# Side-chain variants of a minibinder against Hafnia alvei GrdX

Target sequence, GrdX (possibly a single domain): MNAPYIISNNPAVYAKYGESAHGELSLSKQEGYLQVLLAARNAIHQGHHLLMHPESGSVKPYQTPYRSLLLEVNDTLDMDSLLMIEQAIARFQGFIEMRAIPQQHHYSQETLQDFQTIDLSLVTQGFVQTMEKT

Starting minibinder, 85 residues: SREEVARMKEEKKEMKEKAKDEEEYEALVKAFKDYLKVLISFSDDEDTAQALLNTFRYFVLTDPENFTEEDVEDWANLGIHLFMN

Modelled complex:
């Protein structure tokens, strides 16, 4: 298992994994949902592999403002990772063009916290499942 | 009077639309509860389950026209895929 890391725009992920910097799980912070996807695509082109599906965890697609992705450092282009991330970017951009993505201030703080909790749980499950595979 | 009849017609229309929304809501809640059972069986994470329920309620109550049986099935299938793979 090569070194896993997280790309995220989620403050709850920052609090859990940024504060426990002594773990082996490094963190790349991004300013927005699309920026997370684009950073992951750049990493995939550098040979890194997705360890989870980039579109998991939303009751309604792209209604959550938060996205966290787990990757592993590697040196080969993974076509499955590339397909998944390109599809996710294209779908996100389609929702932007339809103006179907609410801005973050649309939500109450309680709702934003719920979105953060769900996203954190999903990336944590991805990490646990990755460690179980050895 | 015509005003009284119009008010009664509007009240009846609102009751019919509310009853339809309640049936769709109950179906969505059942599908979501089934999904939560799968999620809980793998994670036993009450905070995440509560967050999922809260956000589900938010979308159903504030935007019910955007929640179809297909949306609920897609969401449930996505969750099953996440935890079975």
């Amino acid at each position: 298992m090569n070194a896993p890391y997280i790309i995220s725009n989620n403050p709850a992920v920052y609090a859990k994994y940024g504060e426990s910097a002594h773990g082996e799980l490094s963190l790349s912070k991004q300013e927005g949902y699309l920026q997370v996807l684009l950073a992951a695509r750049n990493a995939i082109h550098q040979g890194h592999h997705l360890l989870m599906h980039p579109e998991s965890g939303s009751v309604k697609p792209y209604q959550t403002p938060y996205r966290s992705l787990l990757l592993e450092v590697n040196d080969t282009l993974d076509m499955d990772s590339l397909l998944m991330i390109e599809q996710a970017i294209a779908r996100f951009q389609g929702f932007i063009e339809m103006r179907a993505i609410p801005q973050q201030h649309h939500y109450s703080q309680e709702t934003l916290q719920d979105f953060q909790t769900i996203d954190l749980s999903l990336v944590t499950q991805g990490f646990v499942q990755t460690m179980e595979k050895t | 009077s015509r005003e009284e009849v119009a008010r009664m017609k509007e009240e009846k229309k609102e009751m019919k639309e509310k009853a339809k929304d309640e049936e769709e809501y109950e179906a969505l809640v059942k599908a979501f509860k089934d999904y939560l059972k799968v999620l809980i069986s793998f994670s036993d994470d009450e905070d995440t389950a509560q967050a999922l329920l809260n956000t589900f309620r938010y979308f159903v109550l504030t935007d019910p026209e955007n929640f179809t049986e297909e949306d609920v099935e897609d969401w449930a299938n996505l969750g099953i895929h996440l935890f079975m793979n």

The site on GrdX combined a helical surface with neighbouring loops. The helical part carried nonpolar F115, I118 and L122 among polar H106, D114, T117, S121, Q125 and Q129. The loops supplied S56, G57, V59, K60, Q63, R99 and Y107.

All structures and changes in binding were computed, and none was checked by experiment. Each candidate was made from, and compared with, the working design, meaning the highest-ranked sequence up to that point. Below, residues belong to the binder unless labelled as target residues.

## 1. A51T, F56I and W75H

A51 and F56 lay in helix 3 and W75 in helix 4, with unknown contacts because the starting design could not be placed reliably on GrdX. The mutations were predicted to weaken binding. The candidate also lacked a reliable placement, leaving the decline unexplained.

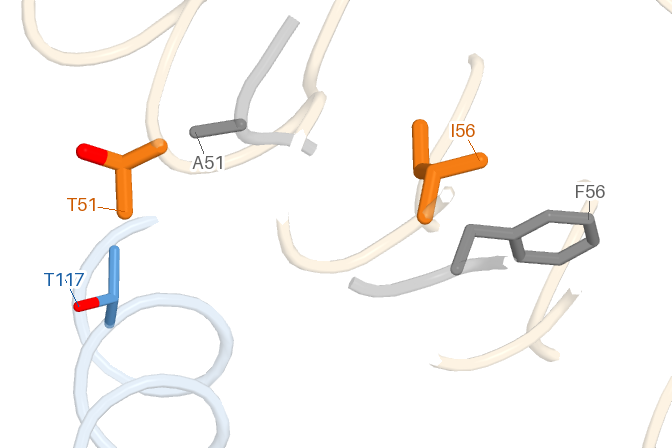
A51T and F56I near target T117, with the earlier binder superposed on the candidate, old side chains gray, new ones orange and target residues blue. Here and below, any dashes link polar atoms that lie close in one sampled model; the description keeps to bonds found in a majority of the models.

## 2. D45H and N85Q

D45 and N85 were loop residues, likewise without assignable contacts. This pair was predicted to strengthen binding greatly, and the candidate became the working design. A well-defined complex emerged, in which Q85 grazed target Q125 and Q129 while H45 had no consistent partner. Such sparse contacts did not explain the gain.

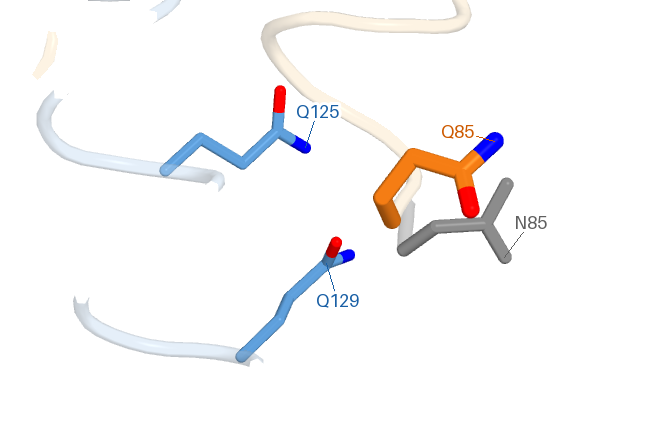
N85Q beside target Q125 and Q129, with the earlier binder superposed on the candidate.

## 3. N54K and Q85H

N54 in helix 3 rested against target D114 and hydrogen-bonded to it, while Q85 grazed target Q125 and Q129. By the model, the candidate was far less likely to bind. No dependable complex remained. Although lysine complements aspartate in charge, it may have been too long to replace the amide; Q85H could also have contributed.

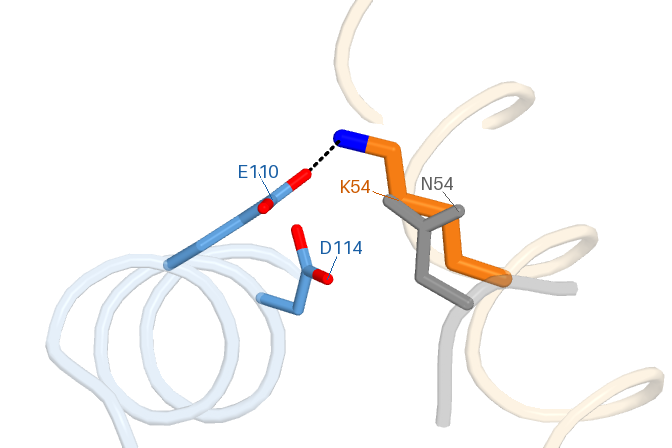
N54K with target E110 and D114.

## 4. I40L, T48V and Q85N

I40 in helix 2 had no consistent partner, T48 in helix 3 hydrogen-bonded to target S121, and Q85 grazed target Q125 and Q129. The mutations were predicted to improve binding, and all were carried forward. V48 stayed against target S121 without the hydrogen bond, N85 settled against target Q125, and F59 left target K60. Valine, shaped like threonine but nonpolar, may have suited this partly hydrophobic helix, though its effect was not isolated.

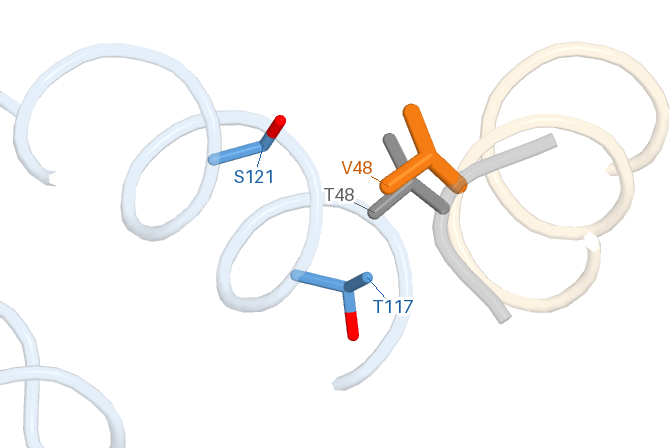
T48V with target T117 and S121.

## 5. D74Y and L78Y

In helix 4, D74 touched target V59 and formed a salt bridge with target K60, while L78 lay against target G57 and L122. The tyrosines were predicted to impair binding severely. The binder's position became uncertain, plausibly through loss of the charge pair, crowding by the rings, or both.

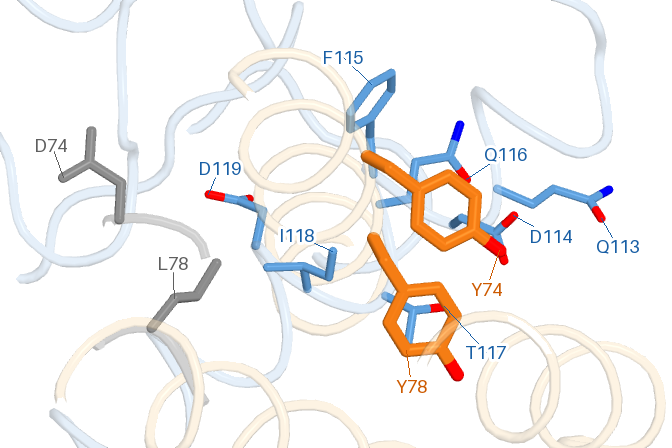
D74Y and L78Y, superposed on the earlier pose, with target residues Q113 through D119.

## 6. L52Y and N85L

L52 in helix 3 contacted target I118, and the terminal N85 contacted target Q125. Predicted binding fell sharply, and no reliable interface was obtained. A bulky, polar-tipped tyrosine may have disrupted the aliphatic pairing, although N85L also removed an amide from polar surroundings.

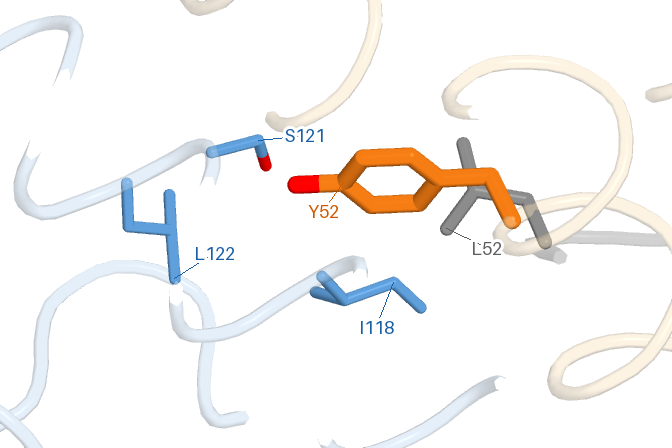
L52Y with target I118, S121 and L122.

## 7. K16L and D47E

K16 in helix 1 made no lasting target contact, and D47 in helix 3 only brushed target T117. Predicted binding was essentially unchanged, and the working design was retained. L16 and E47 behaved like their predecessors, suggesting that both positions were peripheral.

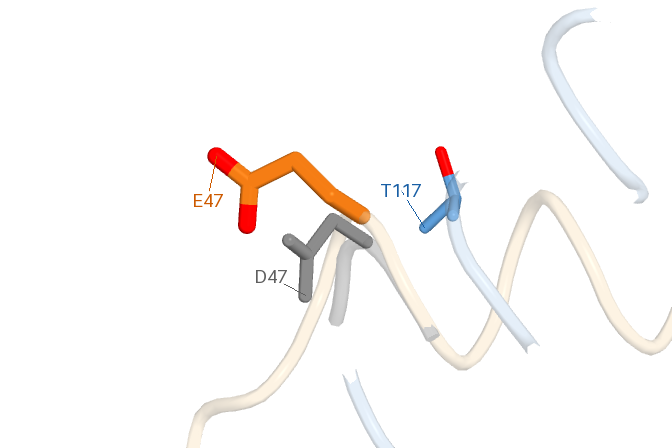
D47E beside target T117.

## 8. L52V and N66Y

L52 packed against target I118, while loop residue N66 skimmed target R99. The model rated this candidate much less likely to bind and could not place it reliably. Valine may have been too short, which with candidate 6 would suggest a need for leucine's size, but neither mutation at position 52 was tested alone.

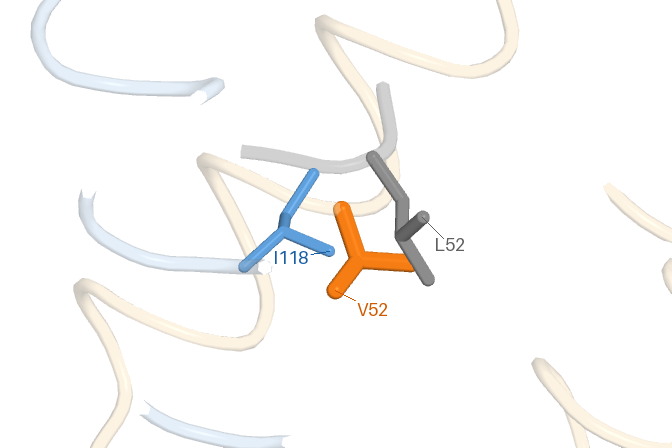
L52V beside target I118.

## 9. D63E, W75L and L78Y

Loop residue D63 brushed target R99, W75 covered target V59 and Q63, and L78 met target G57 and L122. The combination was predicted to weaken binding greatly, leaving no trustworthy pose. L78Y was shared with candidate 5, hinting that a ring fitted poorly against the target's glycine backbone.

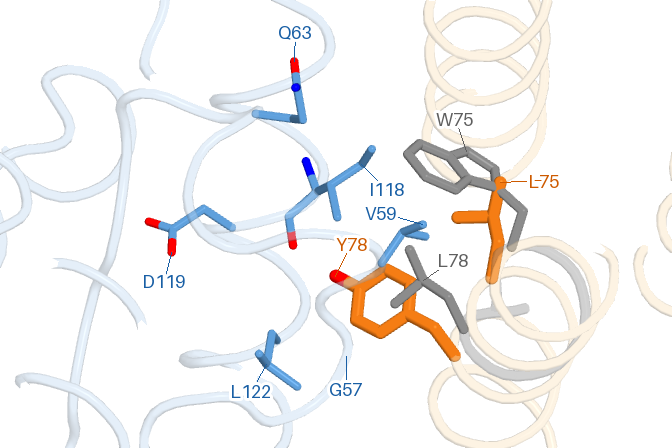
W75L and L78Y with target G57, V59, Q63 and L122.

## 10. S43K and T55V

Loop residue S43 had no consistent partner, whereas T55 in helix 3 nestled among target D114, F115 and I118. Binding was predicted to suffer severely, and the interface was no longer defined. Losing the threonine hydroxyl near an aspartate might have mattered, but no hydrogen bond supported that idea, and S43K could have been responsible.

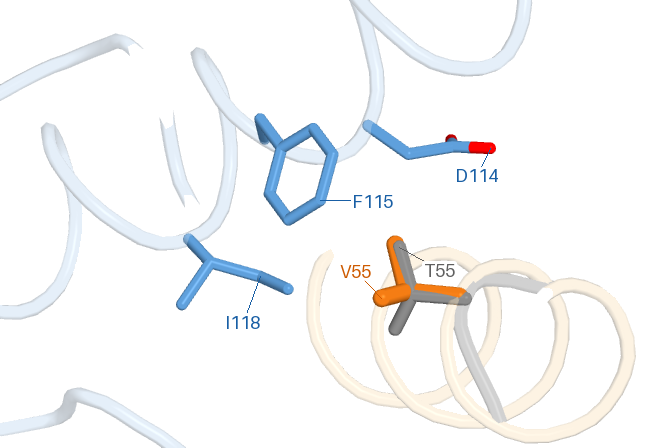
T55V with target D114, F115 and I118.

## 11. T55K, F67K and N85E

T55 contacted target D114, F115 and I118, loop residue F67 grazed target Q63, and N85 met target Q125. The mutations were predicted to impair binding greatly.

K55 left target D114, remained against target F115 and I118, and hydrogen-bonded to the backbone of target Q63. K67 had no steady partner. Hydrogen bonds also appeared from the E85 backbone to target Q129 and from N66 to target K60 and Y62. The cost of placing a charge against nonpolar side chains may have outweighed them.

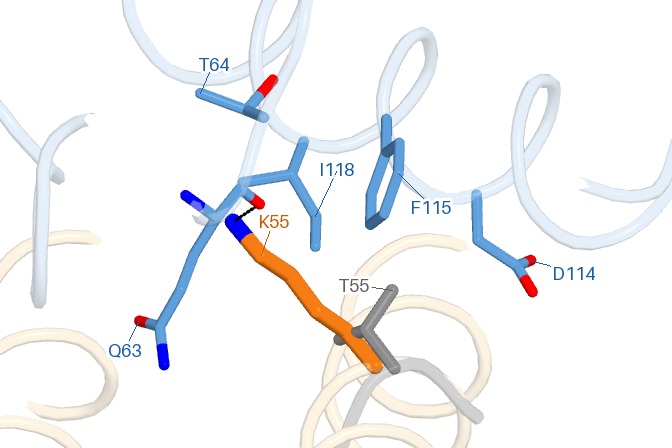
T55K with target Q63, D114, F115 and I118.

## 12. F67T, E70Y and W75M

F67 grazed target Q63, E70 in helix 4 had no lasting contact, and W75 lay across target V59 and Q63. By the model, this candidate was less likely to bind. M75 retained only target V59, T67 brushed target K60, and Y70 stayed unengaged. F59 gained packing with target V59 and K60, and D71 with target K60. This rearrangement around the target loop may have fitted less well.

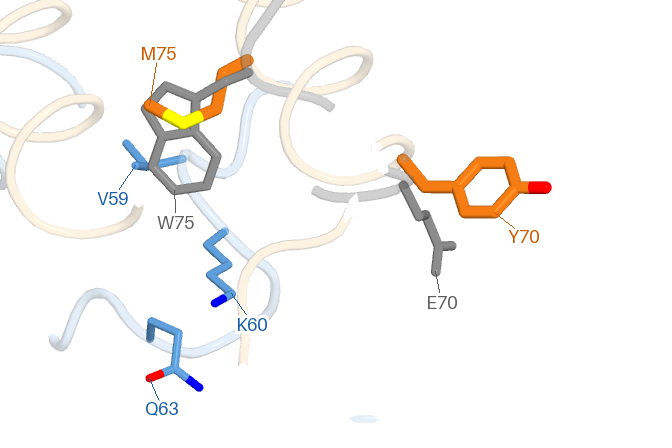
W75M and E70Y with target V59, K60 and Q63.

## 13. E17D and T55L

E17 in helix 1 had no consistent partner, while T55 sat against target D114, F115 and I118. The mutations were predicted to leave binding about the same and were not kept. L55 held target D114 and F115, and L82 picked up target I118. A hydroxyl at position 55 therefore seemed dispensable, pointing to side-chain shape or S43K in candidate 10.

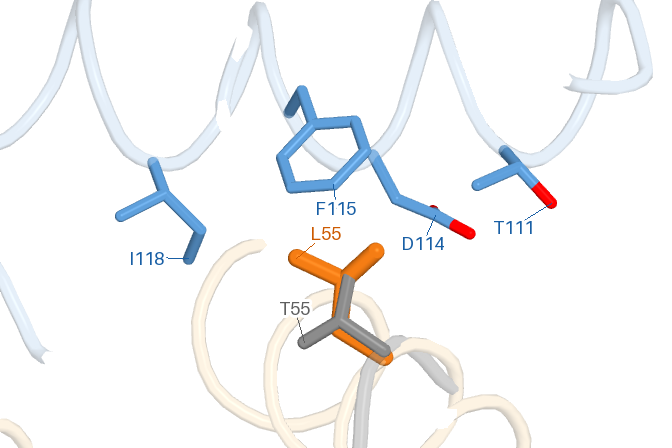
T55L with target T111, D114, F115 and I118.

## 14. A31K, D74E and W75Y

A31 in helix 2 made no lasting target contact. D74 paired with target K60, W75 met target Q63, and both touched target V59. Modelled binding weakened greatly, with no credible placement. Glutamate preserved the charge, so its extra length may have mattered, but the accompanying mutations prevented a firm assignment.

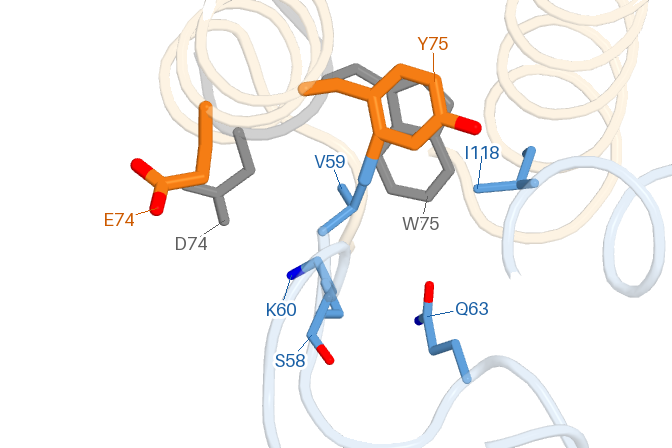
D74E and W75Y with target V59, K60 and Q63.

## 15. D47E, W75Y and H81Q

D47 brushed target T117, W75 covered target V59 and Q63, and H81 in helix 4 hydrogen-bonded to target S56. The candidate was about as likely to bind, by the model, and the working design stood.

E47 packed against target T117, Y75 had no steady partner, and Y58 lost its hydrogen bond to target H106. Q81 kept the bond to target S56, added another to the backbone of target G57, and bonded through its own backbone to target Q125. These gains may have offset the losses.

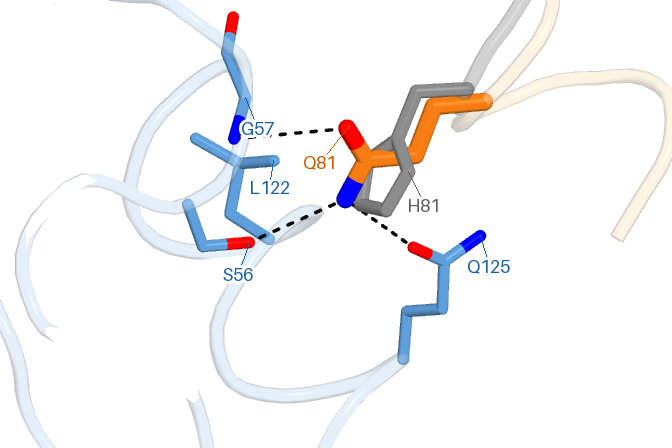
H81Q with target S56, G57, L122 and Q125.

## 16. F59L, E70D and N77D

F59 in helix 3 lay against target Q63 and F115, while E70 and N77 in helix 4 had no consistent partners. The set was predicted to weaken binding severely. L59 kept the same neighbours and neither new aspartate engaged GrdX. D71 gained packing with target K60, but Y58 lost its bond to target H106. That bond was also absent in candidate 15, so the missing aromatic ring or added negative charge seemed likelier causes.

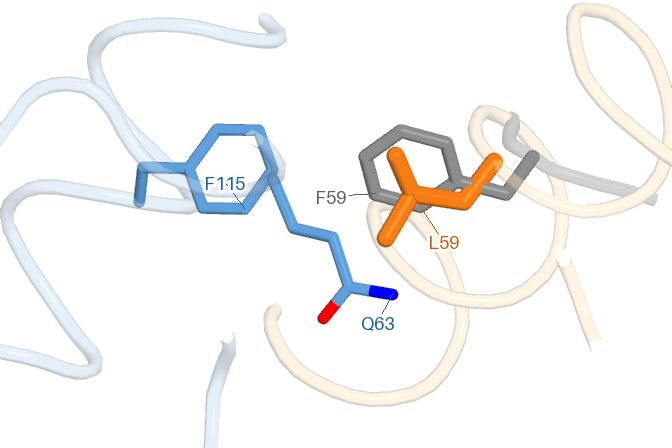
F59L with target Q63 and F115.

## 17. Y58F and L82G

Y58 in helix 3 hydrogen-bonded to target H106 and leaned on target Y107, while L82 in helix 4 contacted target S121 and L122. Binding was predicted to be far weaker, and the pose became uncertain. Phenylalanine lacks the bonding hydroxyl, while glycine removes packing and tends to destabilize helices; either could have contributed.

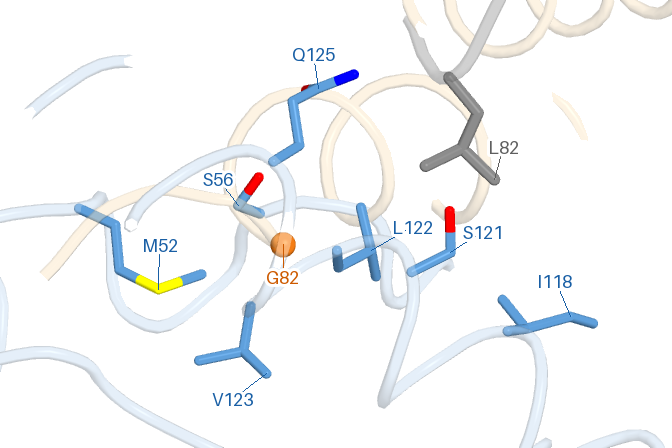
L82G, superposed on the earlier pose, with target residues including S121, L122 and Q125.

## 18. A51N and W75Y

A51 was tucked among target D114, T117 and I118, and W75 covered target V59 and Q63. The model found binding much less likely and gave no reliable complex. Because W75Y had been tolerated in candidate 15, crowding by asparagine was a plausible cause, though that tolerance may have depended on other mutations.

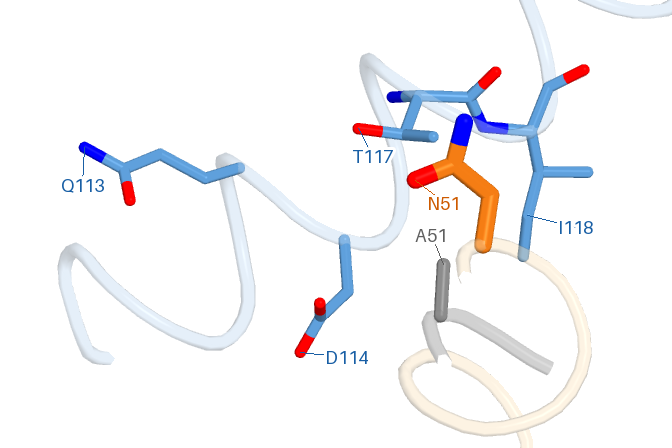
A51N, superposed on the earlier pose, with target Q113, D114, T117 and I118.

## 19. A51S and H81Q

A51 faced target D114, T117 and I118, while H81 hydrogen-bonded to target S56. The pair was predicted to impair binding greatly, and no contacts could be assigned. With H81Q tolerated in candidate 15, even a small polar group at position 51 may have been costly to bury. Candidates 1 and 18 were consistent with this, although none isolated the position.

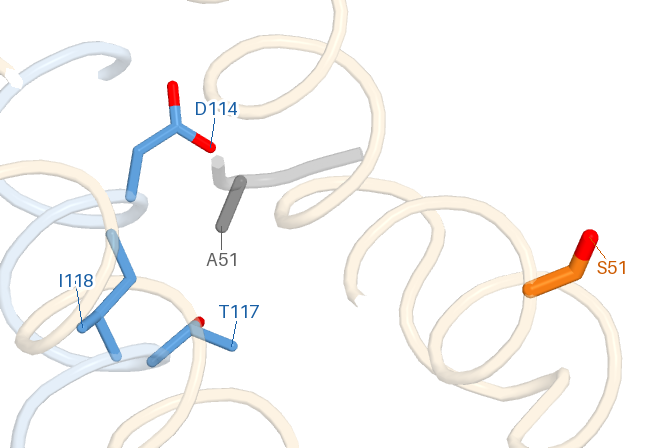
A51S, superposed on the earlier pose, with target D114, T117 and I118.

## Final design and interface preferences

Candidate 4 ranked highest overall: SREEVARMKEEKKEMKEKAKDEEEYEALVKAFKDYLKVLLSFSDHEDVAQALLNTFRYFVLTDPENFTEEDVEDWANLGIHLFMN

It differed from the start by I40L, D45H and T48V, position 85 having returned to asparagine. Its interface was modelled with confidence, and it was predicted to bind far better than the starting design.

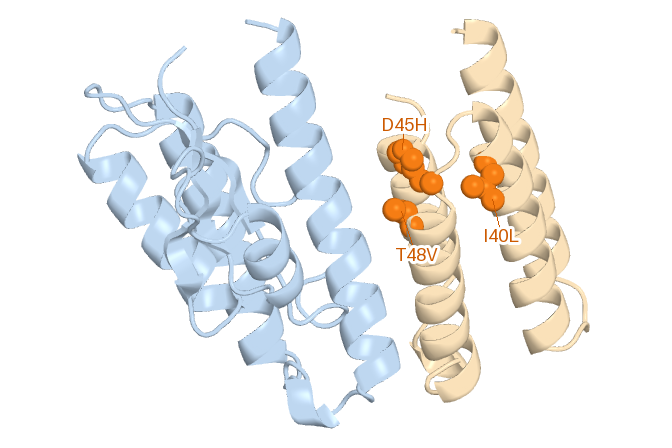
The final complex, with GrdX pale blue, the binder pale orange and side chains differing from the start as orange spheres.

The predictions favored an interface carried by helices 3 and 4, although grouped mutations made each positional preference an inference. Along the target helix, they favored nonpolar side chains of fitting size: small A51 and aliphatic L52 at target I118, with V48, L78 and L82 around target S121 and L122. Position 55 accepted threonine or leucine, and aromatic Y58 and F59 met target Y107 and F115, respectively.

Around this core, the favored design placed the N54 amide at target D114, acidic D71 and D74 at target K60, and a hydrogen-bonding side chain at position 81 near target S56. W75 covered target V59 and Q63, though tyrosine was tolerated in one combination, and N85 met target Q125.

The predictions argued against polar or larger residues at binder position 51, resizing L52, lysine at 54 or 55, and tyrosine at 78. They also suggested caution with valine at 55, replacing D74, and trimming Y58, F59 or L82.